Minibinder variants against a Lapidilactobacillus sigma factor

A tryptophan stands out at this site, sharing a helix with a phenylalanine, a tyrosine and a methionine. It belongs to the target, a sigma-70 family RNA polymerase sigma factor from Lapidilactobacillus, paired here with a 75-residue minibinder. All structures and binding outcomes below are computed predictions, and none is measured.

Target sequence: MEEVELIARLRAQDEAALTELVISYGGFINQVILHNLPNDFQRDFTEDIANRCFYQVWMHIGQYDADKGTFKNWLSAIVKHQTIDYQRGLKATTKAISLDKVIVPTPPVTEELDYDKLFASLSKTEQQVFMLFYRDDYLPEEIAKKMRMRRLTVYKHLSRGRKKLQEEGVFHGYFN

Starting binder: MSSFERKYAIFLRLMARIGFTSRAYQEVLDNVLKTITNPSEEFLEELESIANNYHRDILSAEFLRRVVRKLRRRR

Structure prediction before any mutation:
Amino acid sequence: MEEVELIARLRAQDEAALTELVISYGGFINQVILHNLPNDFQRDFTEDIANRCFYQVWMHIGQYDADKGTFKNWLSAIVKHQTIDYQRGLKATTKAISLDKVIVPTPPVTEELDYDKLFASLSKTEQQVFMLFYRDDYLPEEIAKKMRMRRLTVYKHLSRGRKKLQEEGVFHGYFN
Amino acid sequence: MSSFERKYAIFLRLMARIGFTSRAYQEVLDNVLKTITNPSEEFLEELESIANNYHRDILSAEFLRRVVRKLRRRR
């Protein structure tokens, strides 16, 4: 699909165009992300940053003006901004995840998943992280505080545990 | 359904089909809660349909249902 046609269809809120954006620009976005990350930053966050970039493009494509710059320049600016904000979010998590993101209580038992059974194959630490995240609706930043670990360590547990559960059919793996 | 509601529904449908990292997924759901203060019934029905019909990830579907319940309480 030509870039001009893709942009027009994204502006028209065409769902197939959103899929095409992911397929055609995912590699470019990933390269810009990796260029702007420090060497010690975990690669698992590149997927998260990329998905935030797709969301930003989807929501804001109406603001792109071809008279002010190329689409790749506009996109690169979004990606750089999202990469920097993501890193700041990791550093300023305590303030950003303050009680404004309070977890809503889980509905009564009749709608409950058996989380103990679903997470049984995970390590003890991974089970605790998964319980706090999926059952109790805590954000990774809050889990880090509660478990007295670095936020990056919480993300590592979530990533590894999700991969294990994908192999068991609890999650679907989509980017392999 | 408003333009913002339509944009969110389409994006969430894609996420349900192809999967997503949990932090990006949570961030989109948080933005729905912050942005959509007076949700249309059509929007709520669409999000329920996404959770029930397109989602093979049980936990992600439950997170979306929780967002729908929060939005319904705002009516």
């Amino acid at each position: 699909m030509e870039e001009v046609e893709l942009i027009a269809r994204l502006r028209a809120q065409d769902e197939a165009a959103l899929t095409e954006l992911v397929i055609s620009y995912g590699g470019f976005i990933n390269q810009v992300i990796l260029h702007n990350l420090p060497n010690d930053f975990q690669r698992d966050f590149t997927e998260d940053i990329a998905n935030r970039c797709f969301y930003q493009v989807w929501m804001h494509i109406g603001q792109y003006d071809a008279d002010k710059g190329t689409f790749k320049n506009w996109l690169s600016a979004i990606v750089k901004h999202q990469t920097i904000d993501y890193q700041r979010g990791l550093k300023a998590t305590t303030k950003a995840i303050s009680l404004d993101k309070v977890i809503v209580p889980t509905p009564p038992v009749t709608e409950e998943l058996d989380y103990d059974k679903l997470f049984a194959s995970l390590s003890k630490t991974e089970q605790q992280v998964f319980m706090l995240f999926y059952r109790d609706d805590y954000l990774p930043e809050e889990i880090a505080k509660k478990m007295r670990m670095r936020r990056l360590t919480v993300y590592k547990h979530l990533s590894r545990g999700r991969k294990k559960l994908q192999e068991e059919g609890v999650f679907h793996g989509y980017f392999n | 359904m408003s333009s913002f509601e339509r944009k969110y529904a389409i994006f969430l449908r894609l996420m349900a089909r192809i999967g997503f990292t949990s932090r990006a997924y949570q961030e989109v759901l948080d933005n729905v809660l912050k942005t959509i203060t007076n949700p249309s019934e059509e929007f709520l029905e669409e999000l329920e349909s996404i959770a029930n019909n397109y989602h093979r990830d049980i936990l992600s579907a439950e997170f979306l249902r929780r967002v729908v319940r929060k939005l319904r309480r705002r009516r």

In the starting model, binder helix 1 lies against that tryptophan, target W58, and its neighbours F54, Y55 and M59. The following loop and helix 2 meet target E47, D48, N51 and R52, while helix 4 reaches a separate patch around target Y115. Every swap is in the binder, and each candidate is built on and compared with the working design, the best so far.

1. With F11->I, L14->M and N31->L in place, the binder is predicted to fall far short of the starting design. Originally, F11 in helix 1 rests against target L18, F54, Y55 and W58, binder L14 touches target L18, and N31 in helix 2 hydrogen-bonds to target Y55. Isoleucine lacks the broad ring and leucine cannot make that side-chain bond. Either loss could matter, but the candidate has no reliable pose to inspect.

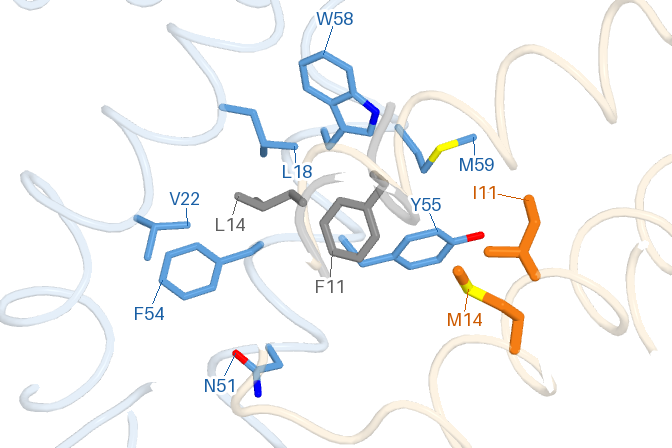
F11->I and L14->M near target L18, F54, Y55 and W58, with old side chains gray, new ones orange and target residues blue. Here and below, any dashes link polar atoms that lie close in one sampled model; the description keeps to bonds found in a majority of the models.

2. Predicted binding after Y8->M, R13->E and R17->W, all in helix 1: sharply reduced. Binder Y8 had a hydrogen bond to target Y55, R13 a salt bridge to target E15, and R17 only a glancing contact with target Y174. The model cannot place this candidate with confidence. Putting glutamate opposite target E15 plausibly turns attraction into repulsion, although that swap is not tested alone.

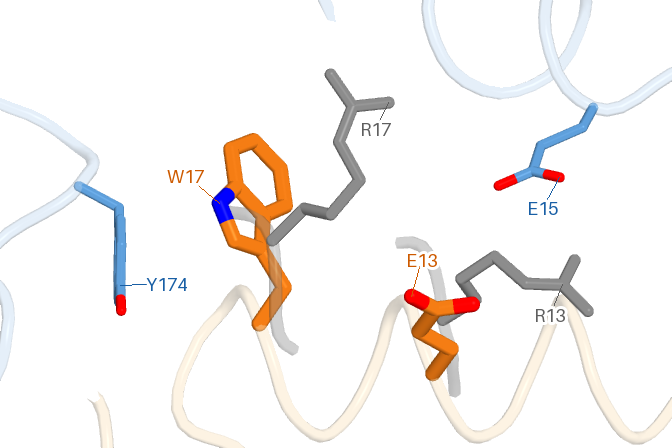
R17->W and R13->E, shown with target E15 and Y174.

3. What K7->L, N31->V and I58->R do to modelled binding is weaken it greatly. In the working design, K7 lies along target Q13 and M59 and hydrogen-bonds to the latter's backbone, while I58 in helix 4 touches target L113. No dependable pose emerges. Nonpolar side chains at binder positions 7 and 31 would forfeit hydrogen bonds, and the arginine would bring charge to a hydrophobic contact.

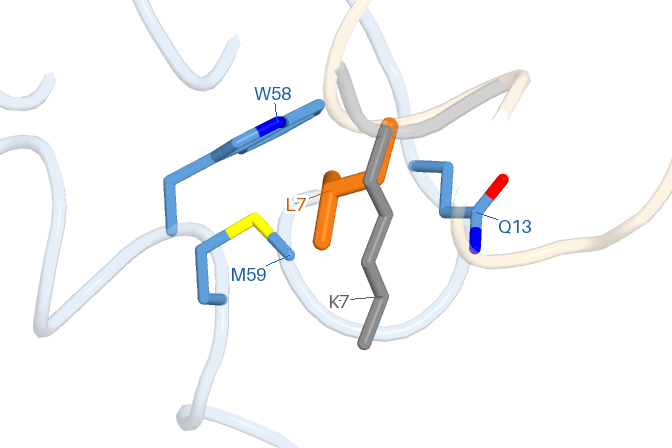
K7->L beside target Q13, W58 and M59.

4. As a result of K7->A, F11->D and L14->A, much predicted affinity is lost. All three positions face the target from helix 1, and the candidate finds no settled placement. The alanines remove packing surface, while aspartate offers a small, charged group to the target's aromatic cluster, where shedding its water would probably be costly.

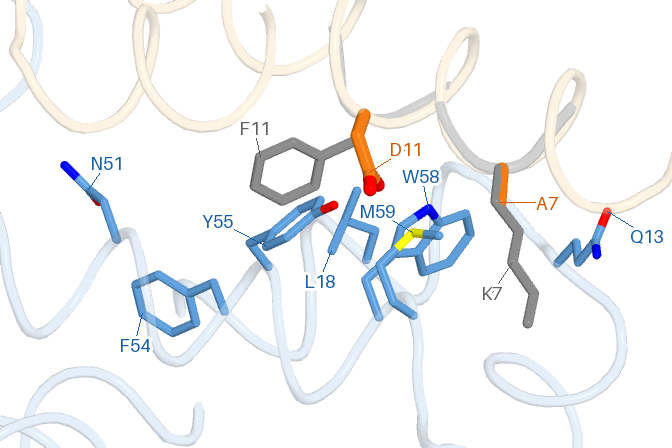
F11->D and K7->A among target Q13, F54, Y55, W58 and M59.

5. The F11->Y, F20->V and D57->N variant is a weaker predicted binder than the working design. Binder Y11 keeps the three aromatic partners and hydrogen-bonds to the backbone of target N51, but loses target L18 as the pose shifts. In the binder's loops, V20 still meets target N51 and N57 stays peripheral. The added hydroxyl may fit poorly even though it finds a partner.

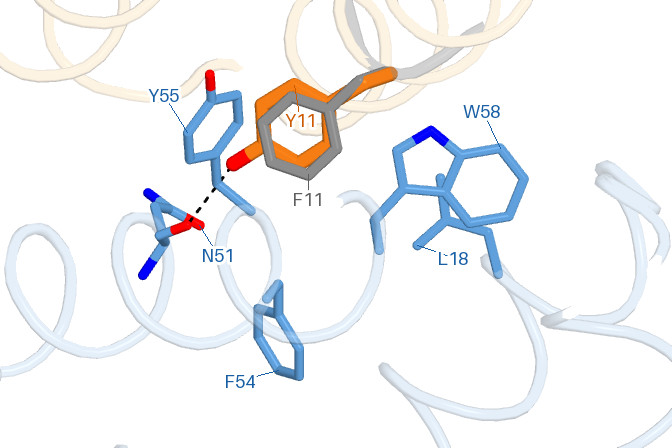
F11->Y with target L18, N51, F54, Y55 and W58.

6. Carrying K7->I and L59->V, the binder is expected to underperform the working design by a wide margin. Binder L59 in helix 4 had nestled against target Y115, F119, Y134 and F171, and valine has less reach. Isoleucine cannot reproduce the lysine's hydrogen bond to the backbone of target M59. Without a trustworthy pose, this candidate alone cannot separate the two effects.

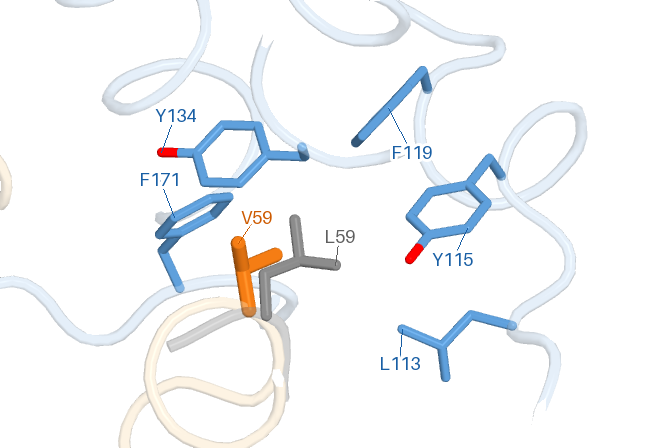
L59->V near target L113, Y115, F119, Y134 and F171.

7. Computed binding after N31->V and F63->E: much reduced. Valine removes the amide that bonds to target Y55. Binder F63 in helix 4 only grazed target D137, but a glutamate there could be repelled by that acid. Both explanations rest on the old contacts, since the new arrangement is uncertain.

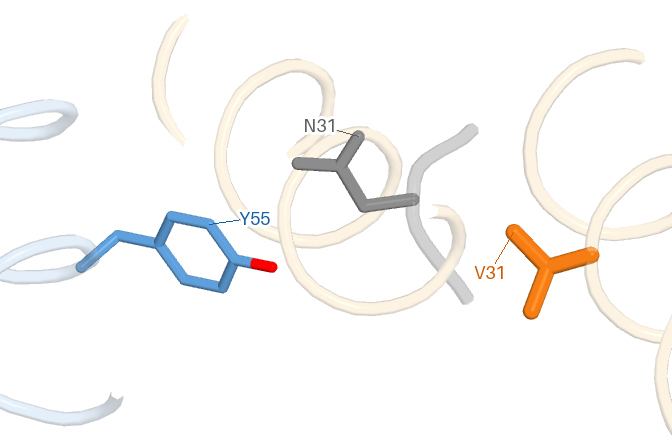
N31->V beside target Y55.

8. The modelled effect of F4->V, F11->V and K34->D is to weaken binding severely. Binder F4 had covered target M59 and F11 the aromatic cluster, whereas K34 had no consistent partner. The candidate cannot be positioned reliably, and shrinking two rings on helix 1 seems the likeliest cause. The starting sequence remains the working design.

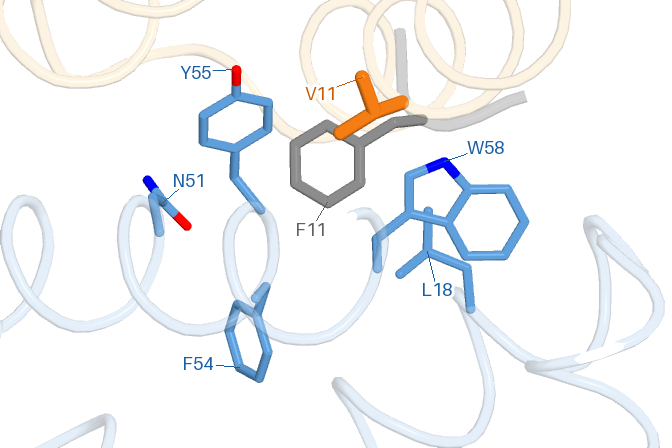
F11->V facing target L18, F54, Y55 and W58.

9. Through Y8->I and L14->V, predicted affinity is gained. Binder I8 still touches target Y55, without the hydrogen bond, and V14 meets target E15 as well as L18. The pose shifts: binder I18 reaches target V22 and binder R66 bonds to target Y115, while binder R6 leaves target Q13 and binder E27 stops packing against target R52. Smaller side chains may let helix 1 settle more favorably. Both swaps enter the working design.

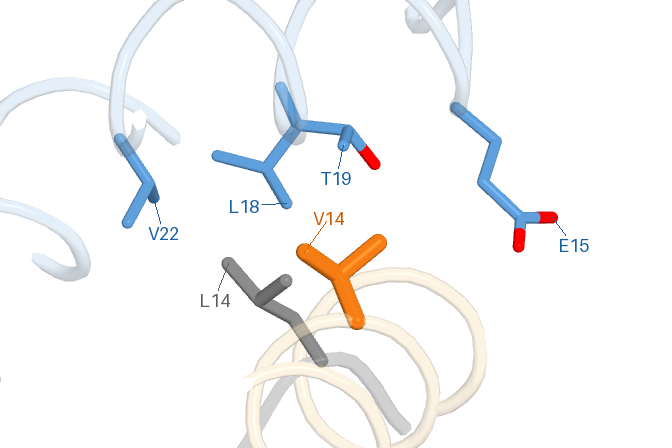
L14->V with target E15, L18, T19 and V22.

10. The F11->A and R56->V variant is a far weaker predicted binder than the new working design. Binder A11 retains target Y55 and W58 but no longer reaches L18 or F54, and loop position 56 loses its contact with target H172. A methyl group probably leaves much of the ring's space unfilled, though the loop swap may contribute.

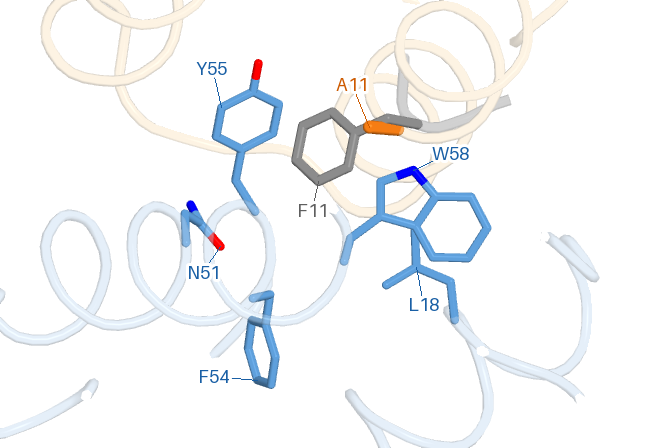
F11->A amid target L18, F54, Y55 and W58.

11. With F11->M and L59->R in place, the binder underperforms the working design in the prediction. Binder M11 keeps all four of the ring's partners, suggesting that a long hydrophobic chain can partly substitute. Binder R59 leaves the hydrophobic patch around target F119, and in the shifted pose binder A24 loses its backbone hydrogen bond to target D48. Either swap could be responsible.

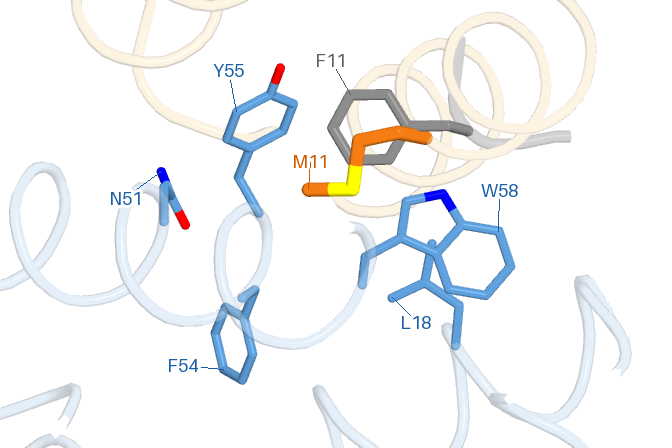
F11->M against target L18, F54, Y55 and W58.

12. Expected binding after I10->T and I18->P: greatly reduced. Binder T10 still touches target E15 and W58, though with less nonpolar surface to offer. Binder P18 gives up target V22 and Y174, and nearby F20 comes away from target N51. Proline lacks a backbone NH and may distort the end of helix 1 and the adjoining loop.

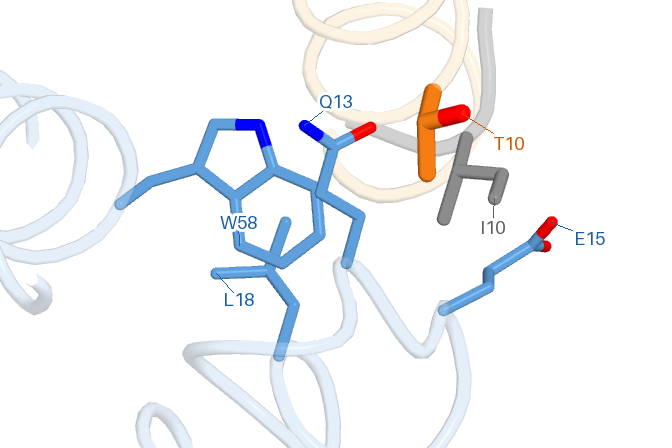
I10->T near target Q13, E15, L18 and W58.

13. Together, I8->Y, L59->V and F63->R leave predicted binding about as it is. Binder Y8 touches target Y55 as isoleucine did, V59 keeps only target F119 from its hydrophobic patch, and R63 brushes target Y134. Unless the other swaps compensate, that patch appears dispensable, which points toward K7->I as the greater problem in candidate 6. The working design is unchanged.

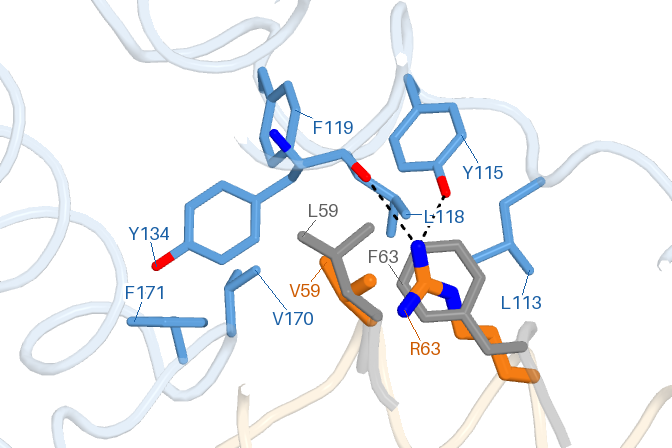
L59->V and F63->R with target Y115, F119, Y134 and F171.

14. As a result of I10->N, G19->T and T21->N, computed affinity drops steeply. Binder N10 loses target W58, as does binder K7. In the loop, T19 gains packing against target Y174, while N21 keeps a hydrogen bond to target D48 but loses E47. Uncovering the tryptophan is a plausible cost, and replacing a flexible glycine may also strain the loop.

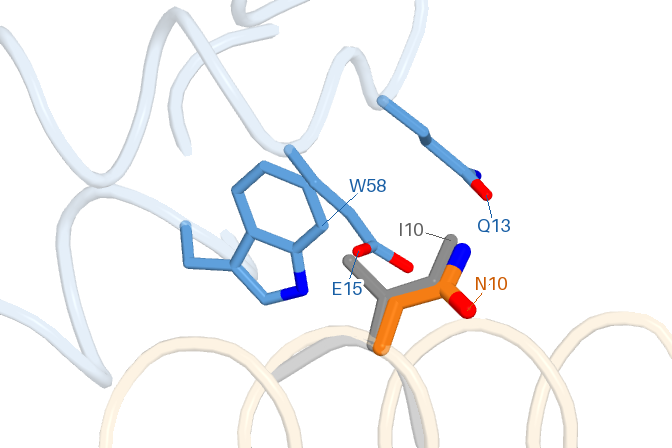
I10->N beside target Q13, E15 and W58.

15. The F4->Q, S22->W and R69->F variant is modelled as a weaker binder than the working design. Binder Q4 scarcely reaches target M59, and W22, at the start of helix 2, only skims target Y134, where serine had packed. Binder F69 finds no lasting partner. The pose moves and binder I8 loses target Y55, perhaps because the bulky tryptophan is hard to accommodate.

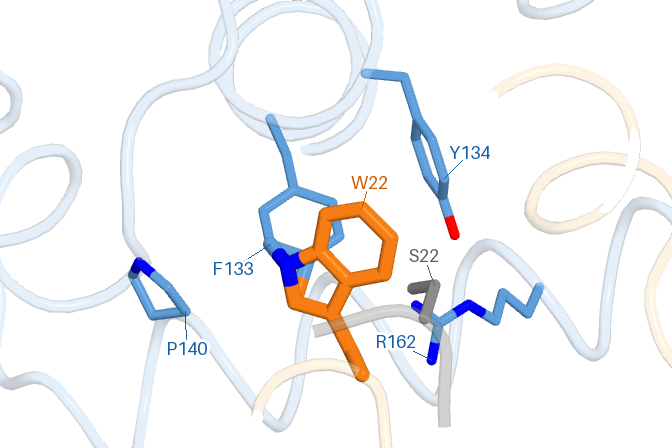
S22->W near target F133, Y134, P140 and R162.

16. With F4->L, I8->Y and S60->K in place, the binder is predicted to outperform the working design. Binder L4 makes little contact with target M59, but the restored Y8 spans both target Y55 and M59. K60 in helix 4 has no stable partner. As the pose shifts, binder T21 gains packing on target D48 and a hydrogen bond to target N51. Better seating of the loop may help, though no single swap can take the credit. All three carry forward.

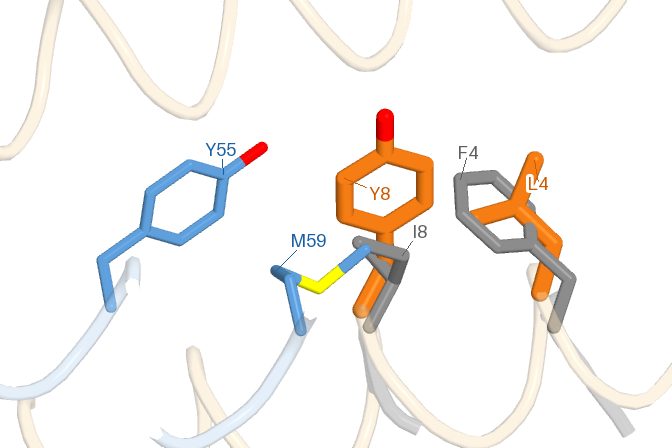
I8->Y and F4->L against target Y55 and M59.

17. Predicted binding after Q26->S and R69->M: essentially unchanged. Binder Q26 in helix 2 and R69 in helix 4 made only marginal contacts, and their replacements make no steady ones. Binder L59 also slips off target F119 without evident cost, consistent with a secondary role for that patch. Neither swap is kept.

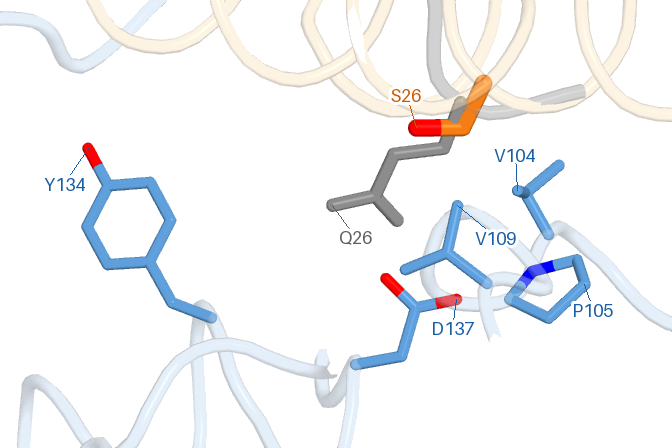
Q26->S with target V109, Y134 and D137.

18. What T21->S and F63->R do to modelled binding is strengthen it. Binder S21 preserves packing on target E47 and D48 and hydrogen bonds to D48 and N51, and adds a backbone hydrogen bond to N51. Dropping threonine's methyl may let the loop sit closer. Binder R63 abandons the phenylalanine's contacts with target T110, L113 and Y115, so the contacts explain no benefit from that swap. Both join the working design.

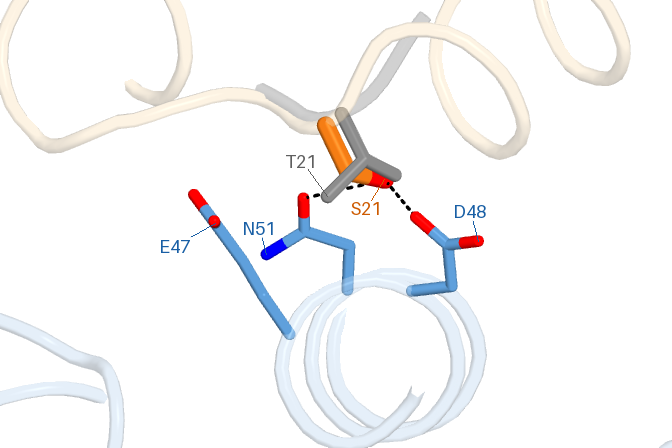
T21->S beside target E47, D48 and N51.

Candidate 18 is the best design overall, with a confidently modelled interface and far stronger predicted binding than the start. It carries F4->L, L14->V, T21->S, S60->K and F63->R, with position 8 back at its original tyrosine.

Final binder: MSSLERKYAIFLRVMARIGFSSRAYQEVLDNVLKTITNPSEEFLEELESIANNYHRDILKAERLRRVVRKLRRRR

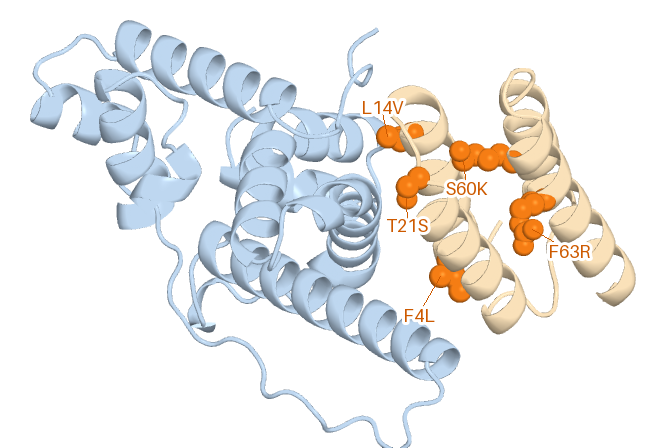
The whole final complex, with the target pale blue, the binder pale orange and side chains that differ from the start as orange spheres.

The predictions favor a hydrophobic face on helix 1, centred on binder F11 against target L18, F54, Y55 and W58. Around it they favor I10 on target W58, Y8 across target Y55 and M59, a compact V14 on target L18, and I18 against target T19, V22 and Y174. Because swaps always come in groups, these individual preferences are inferences.

At the rim, the favored design uses matched polar groups: binder K7 bonds to the backbone of target M59, binder R13 and R17 pair with target E15, binder E27 pairs with target R52, and binder N31 bonds to target Y55. A small hydroxyl side chain at binder position 21 suits target D48 and N51, while packing by helix 4 appears more negotiable. The predictions argue against small or charged replacements for F11, polar residues at binder position 10, aliphatic ones at 7 or 31, proline at 18, and an acid facing target E15.